# Replacing residues in an antibody Fv against a plasmid stabilization protein

The target is a plasmid stabilization protein from Anaerolineae.

Target sequence: MGYYNIEVDKEVCKDIRRLPGSIRQRVWKAIRSLENNITPHNSKELDTEKAGIQLDADSKLYRIRIGVWRIIYFVEEDYQQVSVLGVRKRPPYQYDDLKKLFDRIQ

Starting Fv: VH: EVQLVESGGGLVQPGGSLRLSCAASGFYLFLRHISWVRQAPGKGLEWVSLIRYGKNEHYADSVKGRFIISRDNSKNTLYLQMNSLRAEDTAVYYCARMNPNNENSVWGQGTTVTVSS VL: DIQLTQSPSFLSASVGDRVTITCRASQGGMMGIAWYQQKPGKAPKLLIYGTSNKASGVPSRFSGSGSGTEFKLTISSLQPEDFATYYCQQYKYSGELTFGQGTRLEIK

The two are predicted to dock like this:
């Protein structure tokens, strides 16, 4: 039984469907696994302060590396919620990059 | 200082429209769950609508299809577009930042909407 | 869809009394709940978050408890400033939320 609710927005689902077949399967597997472990071994917390973004103390931005691709996801511990923001080749490091990811979530 | 300030309330006839605003200061709206909560005269609190980061919008059944929540990040302002207003929509409308597991809730002072012939 | 029912809807009590307000959810599996105090003409004030955690500045006489579908707010020794209306509020994992119908606490 999962501990975290996983949300993947329709636009992110479209992005995942465009990935190469074997990468797409690995991406979905990694996303499903976040329900039970929000920090798997291939995850890394992104430095939102360096990007000029303030988050609540219980909220963190992470990426999972799969080959050349990164799954960017937002964890809200108070809501027991994981929101998958996107899959891309490079993690966002700047305010405008992060804002674009947040703006796409519905 | 962290603050939410509602505006745009007023008197409107049934079937009319009204847009409420909620201006935030001291924090960025797009990183927070912000709700509209209303309270009819002499009645309890009723959740109306929520926007999460991005365009993740949720509505109470009583307002679905009539109310539209939105956010303008450049103005750090939340909106509630209320259409097809009914007498039962008469209430004080609050915008509020609420979080299940921390004490950082913030409420505005409220703005009054009266729907009457 | 989760409904919250508070009991009692009205409570008459004296200064110094111990009072308990119950909030019952129509189904389990929700996140922890919050308790708010509201006085006439004012916005609600957060008392308890995450079922049992007191917000800053909330007197020690307030406590929250519960699990599953039943939650309680307890005021151990009622003070004159505690006469108000109290609401429980819960969160779904989607971020959607709902309030109980309220409990008005009056002086006896």
């Amino acid at each position: 039984m999962g501990y975290y609710n996983i949300e993947v927005d329709k636009e992110v689902c479209k992005d995942i469907r465009r990935l190469p077949g074997s990468i797409r399967q690995r991406v979905w597997k990694a996303i499903r696994s976040l329900e039970n472990n929000i920090t798997p071994h291939n995850s890394k917390e992104l430095d939102t302060e360096k990007a000029g973004i303030q988050l609540d103390a219980d909220s963190k931005l992470y990426r999972i590396r799969i080959g050349v691709w990164r799954i960017i996801y937002f964890v809200e511990e108070d809501y027991q919620q994981v929101s998958v923001l996107g899959v891309r080749k490079r993690p966002p490091y700047q305010y405008d990059d992060l804002k674009k990811l947040f703006d796409r979530i519905q | 200082e962290v603050q939410l300030v509602e505006s745009g309330g007023g008197l409107v006839q049934p079937g009319g429209s009204l847009r409420l605003s909620c201006a935030a200061s001291g924090f960025y709206l797009f990183l927070r769950h912000i709700s509209w909560v209303r309270q009819a005269p002499g009645k309890g609190l009723e959740w109306v609508s929520l926007i999460r980061y991005g365009k993740n919008e949720h509505y109470a059944d009583s307002v679905k299809g009539r109310f539209i929540i939105s956010r303008d990040n450049s103005k750090n302002t939340l909106y509630l577009q209320m259409n097809s207003l009914r007498a039962e929509d008469t209430a004080v409308y609050y915008c509020a930042r609420m979080n299940p597991n921390n004490e950082n809730s913030v409420w505005g002072q409220g703005t009054t909407v009266t729907v009457s012939s | 869809d989760i409904q919250l029912t508070q009991s009692p809807s009205f409570l008459s009590a004296s200064v110094g009394d111990r009072v308990t307000i119950t909030c019952r959810a129509s189904q389990g599996g929700m996140m922890g709940i919050a308790w708010y105090q509201q006085k006439p003409g004012k916005a609600p004030k957060l008392l308890i978050y995450g079922t049992s955690n007191k917000a800053s500045g909330v007197p020690s006489r307030f406590s929250g408890s519960g699990s599953g579908t039943e939650f309680k707010l307890t005021i151990s020794s009622l003070q004159p400033e505690d006469f108000a209306t109290y609401y429980c509020q819960q969160y779904k994992y989607s971020g959607e939320l709902t309030f109980g119908q309220g409990t008005r606490l009056e002086i006896k």

All structures and outcomes described here are computed predictions, not laboratory measurements.

## Step 1

H:Phe30 to Tyr and H:Arg32 to Gln in CDR-H1, with H:Asn56 to Leu in CDR-H2, increase predicted affinity. (H: and L: mark the antibody's heavy and light chains, each numbered sequentially; unprefixed residues are the target's.) The starting Fv has no reliable binding pose. Now H:Tyr30 rests against Gln106, H:Gln32 hydrogen-bonds to Asp56, and H:Leu56 meets Glu7. The credit cannot be divided among the three, and together they make the working design.

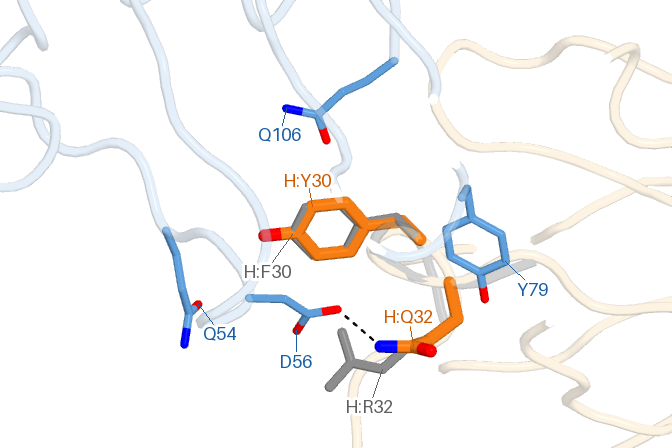
H:Phe30 to Tyr and H:Arg32 to Gln near Gln54, Asp56, Tyr79 and Gln106, with the old binder laid onto the new pose (old side chains gray, new orange, target blue). Each close-up shows one of several predicted models, with close polar atoms joined by dashes; the discussion ignores those that don't recur across predictions.

## Step 2

With H:His33 to Asn, H:Lys55 to Asn and H:Pro100 to Val, one in each heavy-chain CDR, predicted affinity is far lower. In the working design, H:His33 hydrogen-bonds to Glu76 and joins H:Pro100 against Tyr79, while H:Lys55 lies along Gln106. The variant has no dependable pose, so the damage cannot be localized. It is discarded.

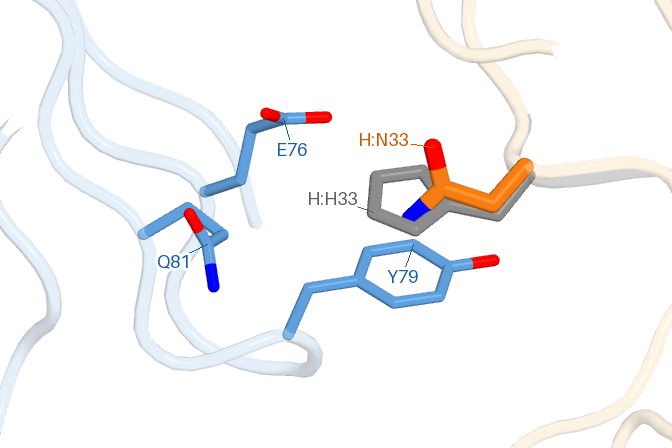
H:His33 to Asn near Glu76, Tyr79 and Gln81, with the variant laid onto the earlier pose.

## Step 3

H:Asn102 to Ser, in CDR-H3, outperforms the working design in silico. The asparagine hydrogen-bonds to Asp78; the shorter serine only grazes it, and H:Asn99 forms a hydrogen bond to Asp78 instead. A smaller residue may let the loop settle better around this carboxylate. The serine is kept.

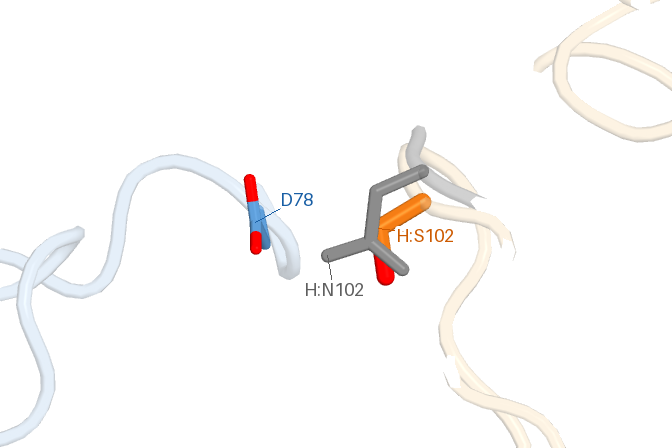
H:Asn102 to Ser beside Asp78.

## Step 4

H:Asn101 to Arg, also in CDR-H3, lowers predicted affinity. Arginine preserves a hydrogen bond to Gln80 but exchanges one with the Asp78 backbone for one with the Glu77 backbone, forming no salt bridge. H:Gln32 and H:His33 also lose hydrogen bonds to Tyr79, suggesting that the long side chain disturbs the neighboring loop's fit. Asparagine stays.

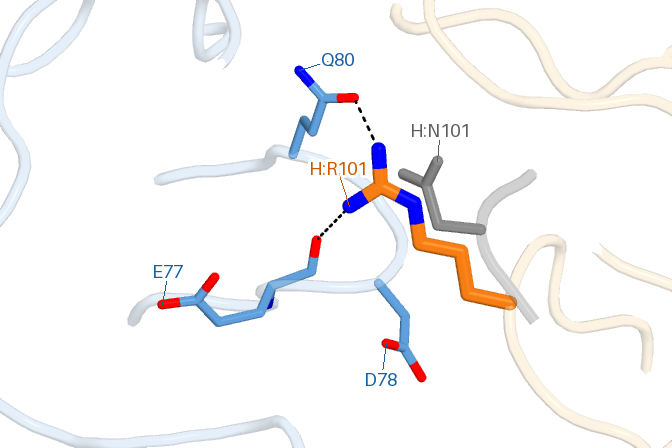
H:Asn101 to Arg among Glu77, Asp78 and Gln80.

## Step 5

H:Tyr53 to Asn (CDR-H2), H:Met98 to Thr (CDR-H3) and L:Gly95 to His (CDR-L3) underperform by a wide margin in silico and are rejected. No credible pose remains. H:Met98 and L:Gly95 only brush the target, whereas H:Tyr53 covers a largely hydrophobic patch that includes Phe74, Leu85, Phe102 and Ile105. Losing that ring is the likeliest cause, though it is not tested alone.

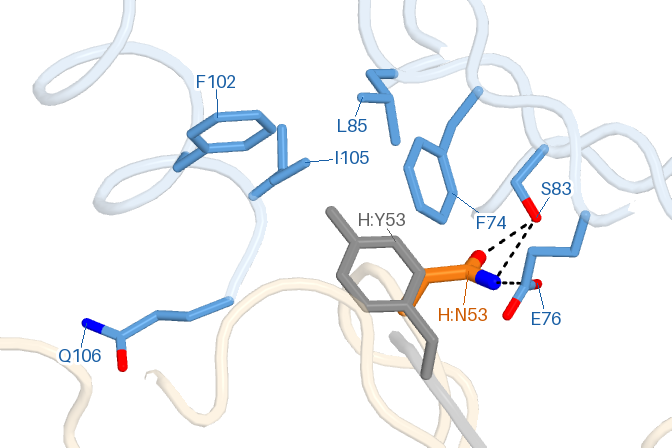
H:Tyr53 to Asn with Phe74, Glu76, Ser83, Leu85, Phe102, Ile105 and Gln106.

## Step 6

Combining H:Leu31 to His, H:Tyr53 to Ser and H:Asn99 to Tyr sharply decreases predicted affinity. The Fv again lacks a reliable pose. The replacements remove the leucine packed against Leu55 and Asp56, the asparagine bonded to Asp78, and the ring on the hydrophobic patch. As in step 5, a small polar residue at H:53 is a plausible culprit. None is retained.

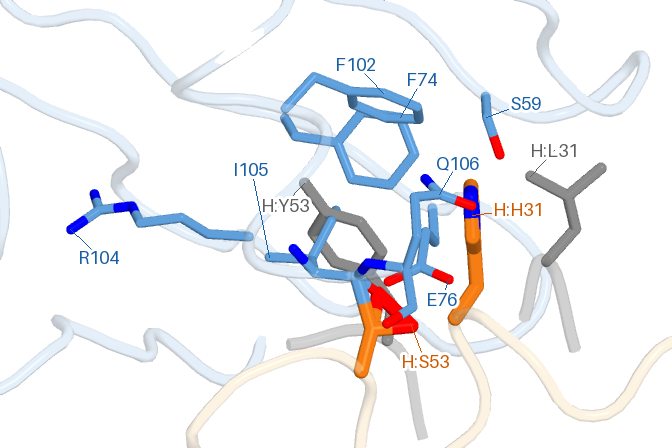
H:Leu31 to His and H:Tyr53 to Ser near Phe74, Glu76, Phe102, Ile105 and Gln106.

## Step 7

H:Leu31 to Tyr, in CDR-H1, underperforms in silico. The ring keeps contact with Leu55, gives up Asp56, reaches Phe102 and hydrogen-bonds to the Gln54 backbone. However, H:Gln32 and H:His33 lose their bonds to Tyr79, and H:Arg52 its bond to Gln81. With these neighbors, the added packing apparently does not repay the rearrangement, and the working design is unchanged.

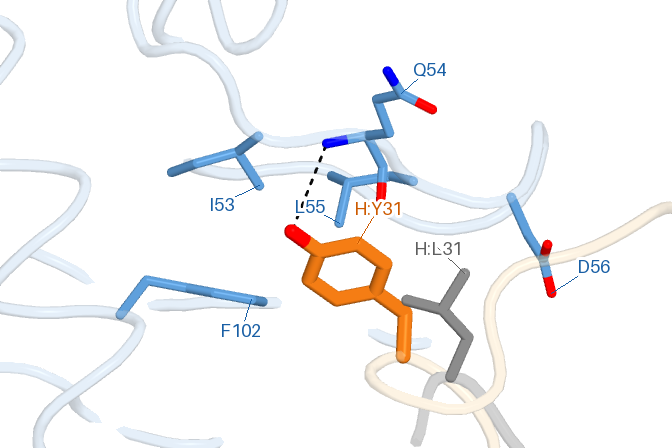
H:Leu31 to Tyr with Ile53, Gln54, Leu55, Asp56 and Phe102.

## Step 8

For L:Gly95 to Lys, in CDR-L3, predicted affinity is lower. Glycine lightly touches Gln81, while lysine finds no lasting partner. Other light-chain residues gain contacts, but H:Tyr53 loses Leu85 and H:Arg52 loses Gln81. Glycine may allow a loop shape that seats the heavy chain better, and it remains.

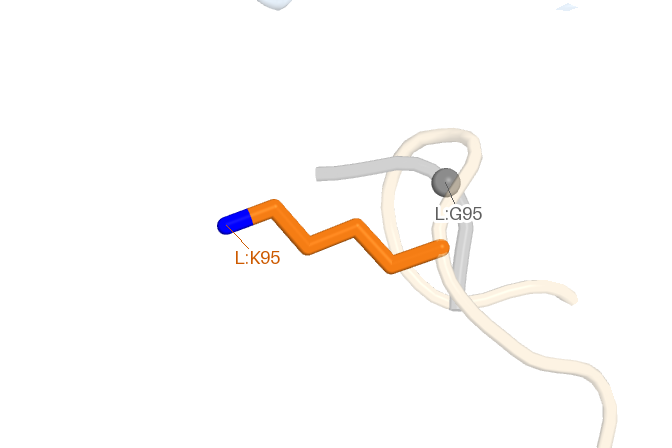
L:Gly95 to Lys, with no target residue close enough to draw.

## Step 9

Predicted affinity decreases with H:Tyr30 to Gln. The tyrosine lies against Phe102 and Gln106 at the target's C-terminal end, where glutamine makes no persistent contact. H:Tyr53 also loses Leu85 and its hydrogen bond to the Phe102 backbone. The ring at H:30 probably helps hold this end of the interface together, and it stays.

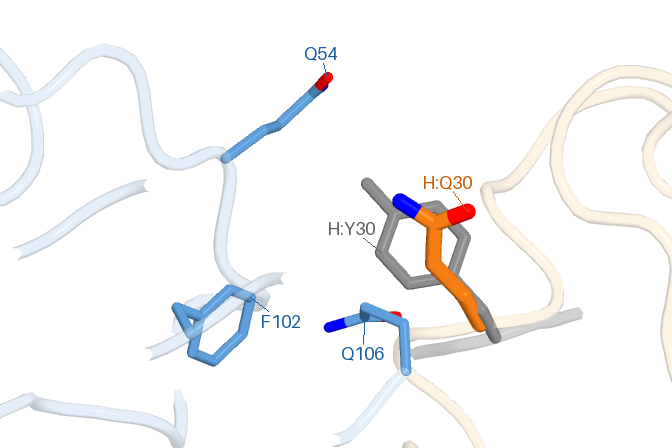
H:Tyr30 to Gln near Gln54, Phe102 and Gln106.

## Step 10

H:Tyr30 to Asn, H:Lys55 to His and, in CDR-L1, L:Met31 to Leu together underperform in silico. H:Asn30 hydrogen-bonds to Gln106 but does not reach Phe102. H:His55 packs against Ile105 instead of Gln106, and L:Leu31 adds Tyr79 to the methionine's contact with Gln80. The result fits a preference for a ring at H:30, although the other replacements may contribute. All are dropped.

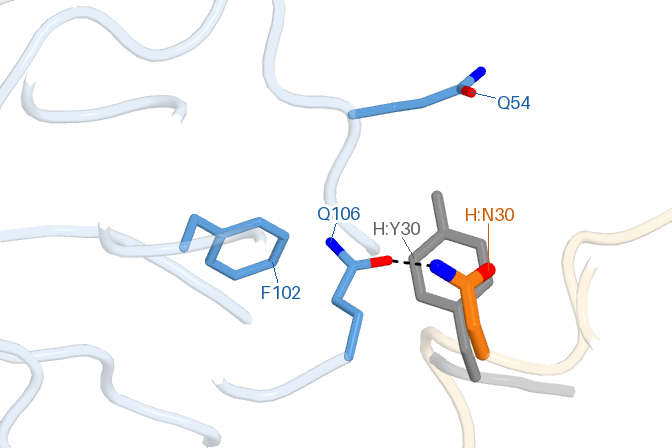
H:Tyr30 to Asn near Gln54, Phe102 and Gln106.

## Step 11

With H:Tyr28 to Ile, H:Leu31 to Tyr and H:Leu56 to Arg, predicted affinity is higher. H:Ile28 preserves the contact with Gln54, and H:Tyr31 sits against hydrophobic Ile53, Leu55 and Phe102. Where leucine merely touches Glu7, H:Arg56 forms a salt bridge and also reaches Ile105 and Gln106. Nearby, H:Tyr30 leaves Gln106 for Lys99 and Asp103, and H:Arg52 pairs with Glu76.

Since H:Tyr31 alone underperforms in step 7, the gain seems to need at least one of its companions, plausibly the charge-matched arginine. All three enter the working design.

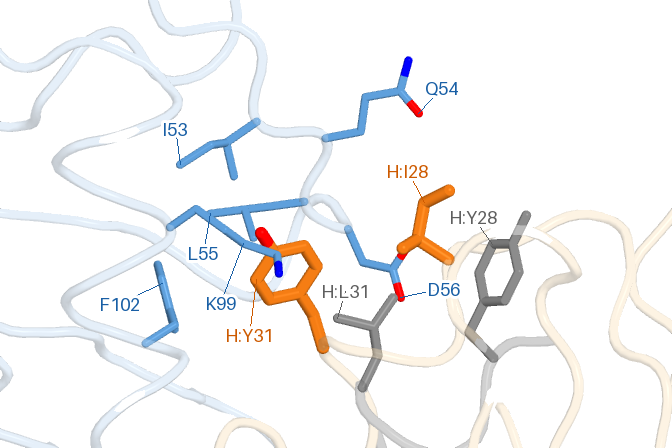
H:Leu31 to Tyr and H:Tyr28 to Ile with Ile53, Gln54, Leu55, Asp56, Lys99 and Phe102.

## Step 12

H:Asn99 to Lys, in CDR-H3, increases predicted affinity. Asparagine hydrogen-bonds to Asp78 and Tyr79. Lysine still packs against both, and its charged tip forms salt bridges with Asp56, Asp58 and Asp78. A long, positive side chain suits this acidic cluster, which likely outweighs the loss of hydrogen bonds, including one from H:Ser102 to Asp78. The lysine is carried forward.

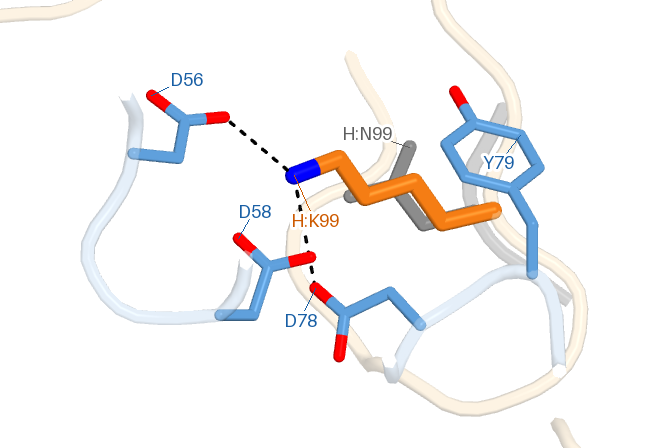
H:Asn99 to Lys among Asp56, Asp58, Asp78 and Tyr79.

## Step 13

On its own, H:Pro100 to Val underperforms in silico. Proline packs against Asp78 and Tyr79. Valine touches Tyr79 and Gln80 and adds a backbone hydrogen bond with Asp78, but H:Asn101 loses its bond to Gln80 and L:Tyr93 its bond to Gln81. Proline's rigidity may hold CDR-H3 in a more useful shape, and it is retained.

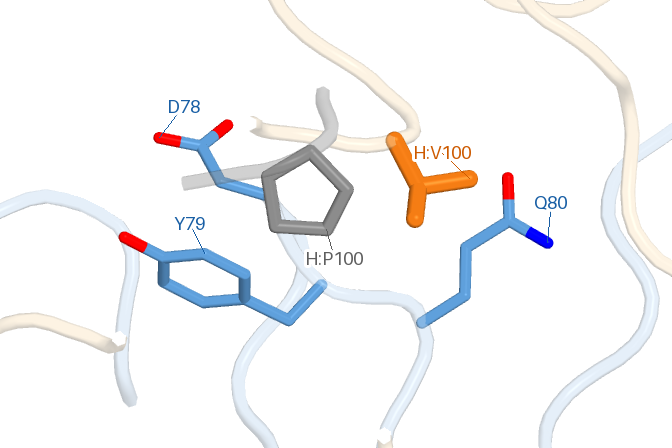
H:Pro100 to Val beside Asp78, Tyr79 and Gln80.

## Step 14

Predicted affinity is much lower with H:Gly54 to Leu and H:Lys55 to Gly in CDR-H2, plus L:Tyr91 to Leu in CDR-L3. The pose moves. Where glycine skims the target, H:Leu54 presses against Phe74, Leu85 and Phe102, while H:Tyr53 loses Ser83 and Ile105. H:Gly55 gives up the lysine's Gln106 contact and its backbone bond with Ile105. L:Leu91 still meets Tyr79. The added bulk at H:54 may compete with H:Tyr53 for the same patch. The variant is set aside.

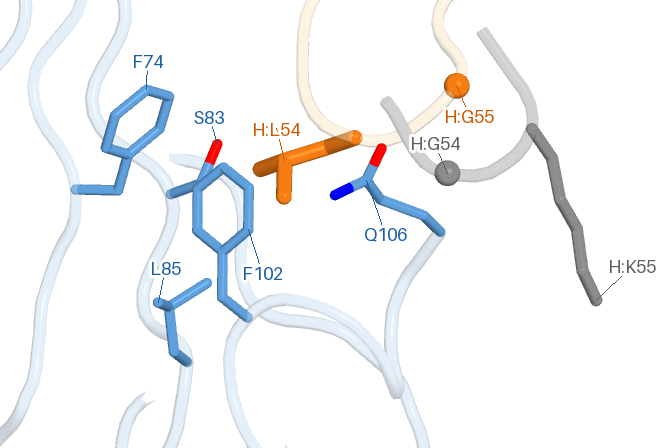
H:Gly54 to Leu and H:Lys55 to Gly near Phe74, Ser83, Leu85, Phe102 and Gln106, with the old binder laid onto the new pose.

## Step 15

H:Gln32 to Arg, H:Gly54 to Leu and H:Lys55 to Gly greatly decrease predicted affinity. Arginine turns the hydrogen bond with Asp56 into a salt bridge, but the Fv shifts. H:Leu54 lies against Ile105, H:Gly55 makes only faint contact, and H:Tyr53 loses Ser83, Leu85 and Ile105. The new charge pair apparently cannot offset a displaced CDR-H2, and the working design stands.

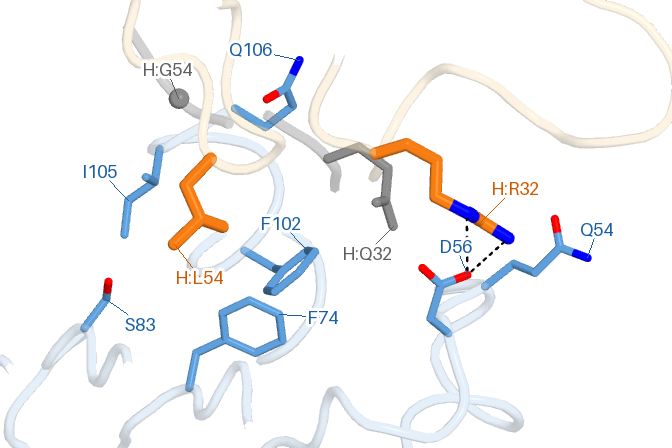
H:Gln32 to Arg and H:Gly54 to Leu near Gln54, Asp56, Phe74, Ser83, Phe102, Ile105 and Gln106.

## Step 16

L:Gly32 to Tyr, in CDR-L1, leaves predicted affinity essentially unchanged. Glycine has no lasting contact, whereas tyrosine packs against Gln80 and hydrogen-bonds to it. These additions bring no clear benefit, perhaps because water serves the polar Gln80 about as well. The tyrosine is not adopted.

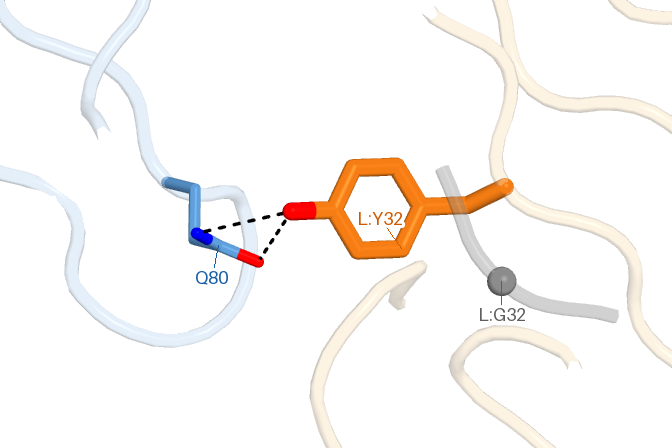
L:Gly32 to Tyr beside Gln80.

## Step 17

Together, H:Gln32 to Arg, H:Gly54 to Leu and L:Tyr91 to Leu strongly underperform in silico and are rejected. H:Arg32 pairs with Asp56, and L:Leu91 keeps the Tyr79 contact. H:Leu54 lies against Ile105, while H:Lys55 loses its backbone bond there and H:Arg56 loses Ile105 and Gln106. H:Leu54 is the only replacement shared with both steps 14 and 15, which suggests crowding at this position, although no variant isolates it.

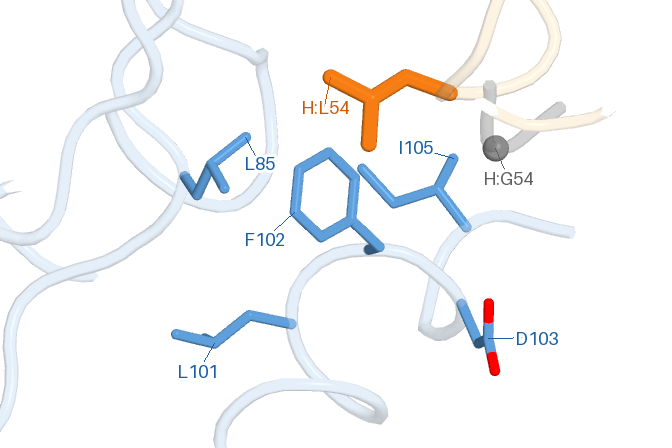
H:Gly54 to Leu with Leu85, Leu101, Phe102, Asp103 and Ile105.

## The resulting design

The best design is the one reached in step 12: VH: EVQLVESGGGLVQPGGSLRLSCAASGFILYYQHISWVRQAPGKGLEWVSLIRYGKREHYADSVKGRFIISRDNSKNTLYLQMNSLRAEDTAVYYCARMKPNSENSVWGQGTTVTVSS VL: DIQLTQSPSFLSASVGDRVTITCRASQGGMMGIAWYQQKPGKAPKLLIYGTSNKASGVPSRFSGSGSGTEFKLTISSLQPEDFATYYCQQYKYSGELTFGQGTRLEIK

It far outperforms the starting Fv in silico and has a confidently modelled interface. It carries H:Ile28, H:Tyr30, H:Tyr31, H:Gln32, H:Arg56, H:Lys99 and H:Ser102, with the original light chain.

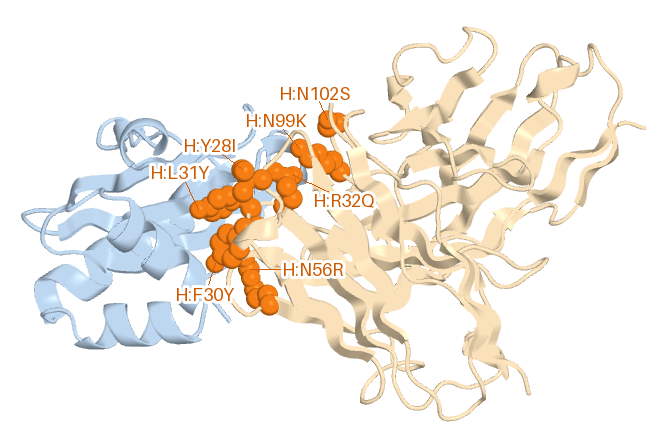
The final complex, target pale blue and binder pale orange, with side chains that differ from the start as orange spheres.

## What the target wants from a binder

The predictions favor aromatic rings on the target's hydrophobic surface. H:Tyr53 covers Phe74, Leu85, Phe102 and Ile105, and H:Tyr30 lies against Lys99 and Phe102 while bonding to Asp103. H:Tyr31 covers Ile53 and Leu55, but is favored only alongside the other replacements of step 11.

They also favor positive charges that reach the target's carboxylates. The clearest case is H:Lys99 among Asp56, Asp58 and Asp78, with H:Arg97 also pairing with Asp56. H:Arg52 engages Glu7 and Glu76, and H:Arg56 joins it at Glu7. Polar H:Gln32 and H:His33 supply hydrogen bonds to Asp56 and Glu76. Around Asp78, Tyr79 and Gln80, the preference is for compact residues: H:Pro100, H:Asn101 and H:Ser102.

The predictions argue against small polar residues in place of the rings at H:30 and H:53, long cations without a salt-bridge partner at H:101 or L:95, and probably bulk at H:Gly54. A new contact tends to help only when the surrounding loops keep their hold on the target.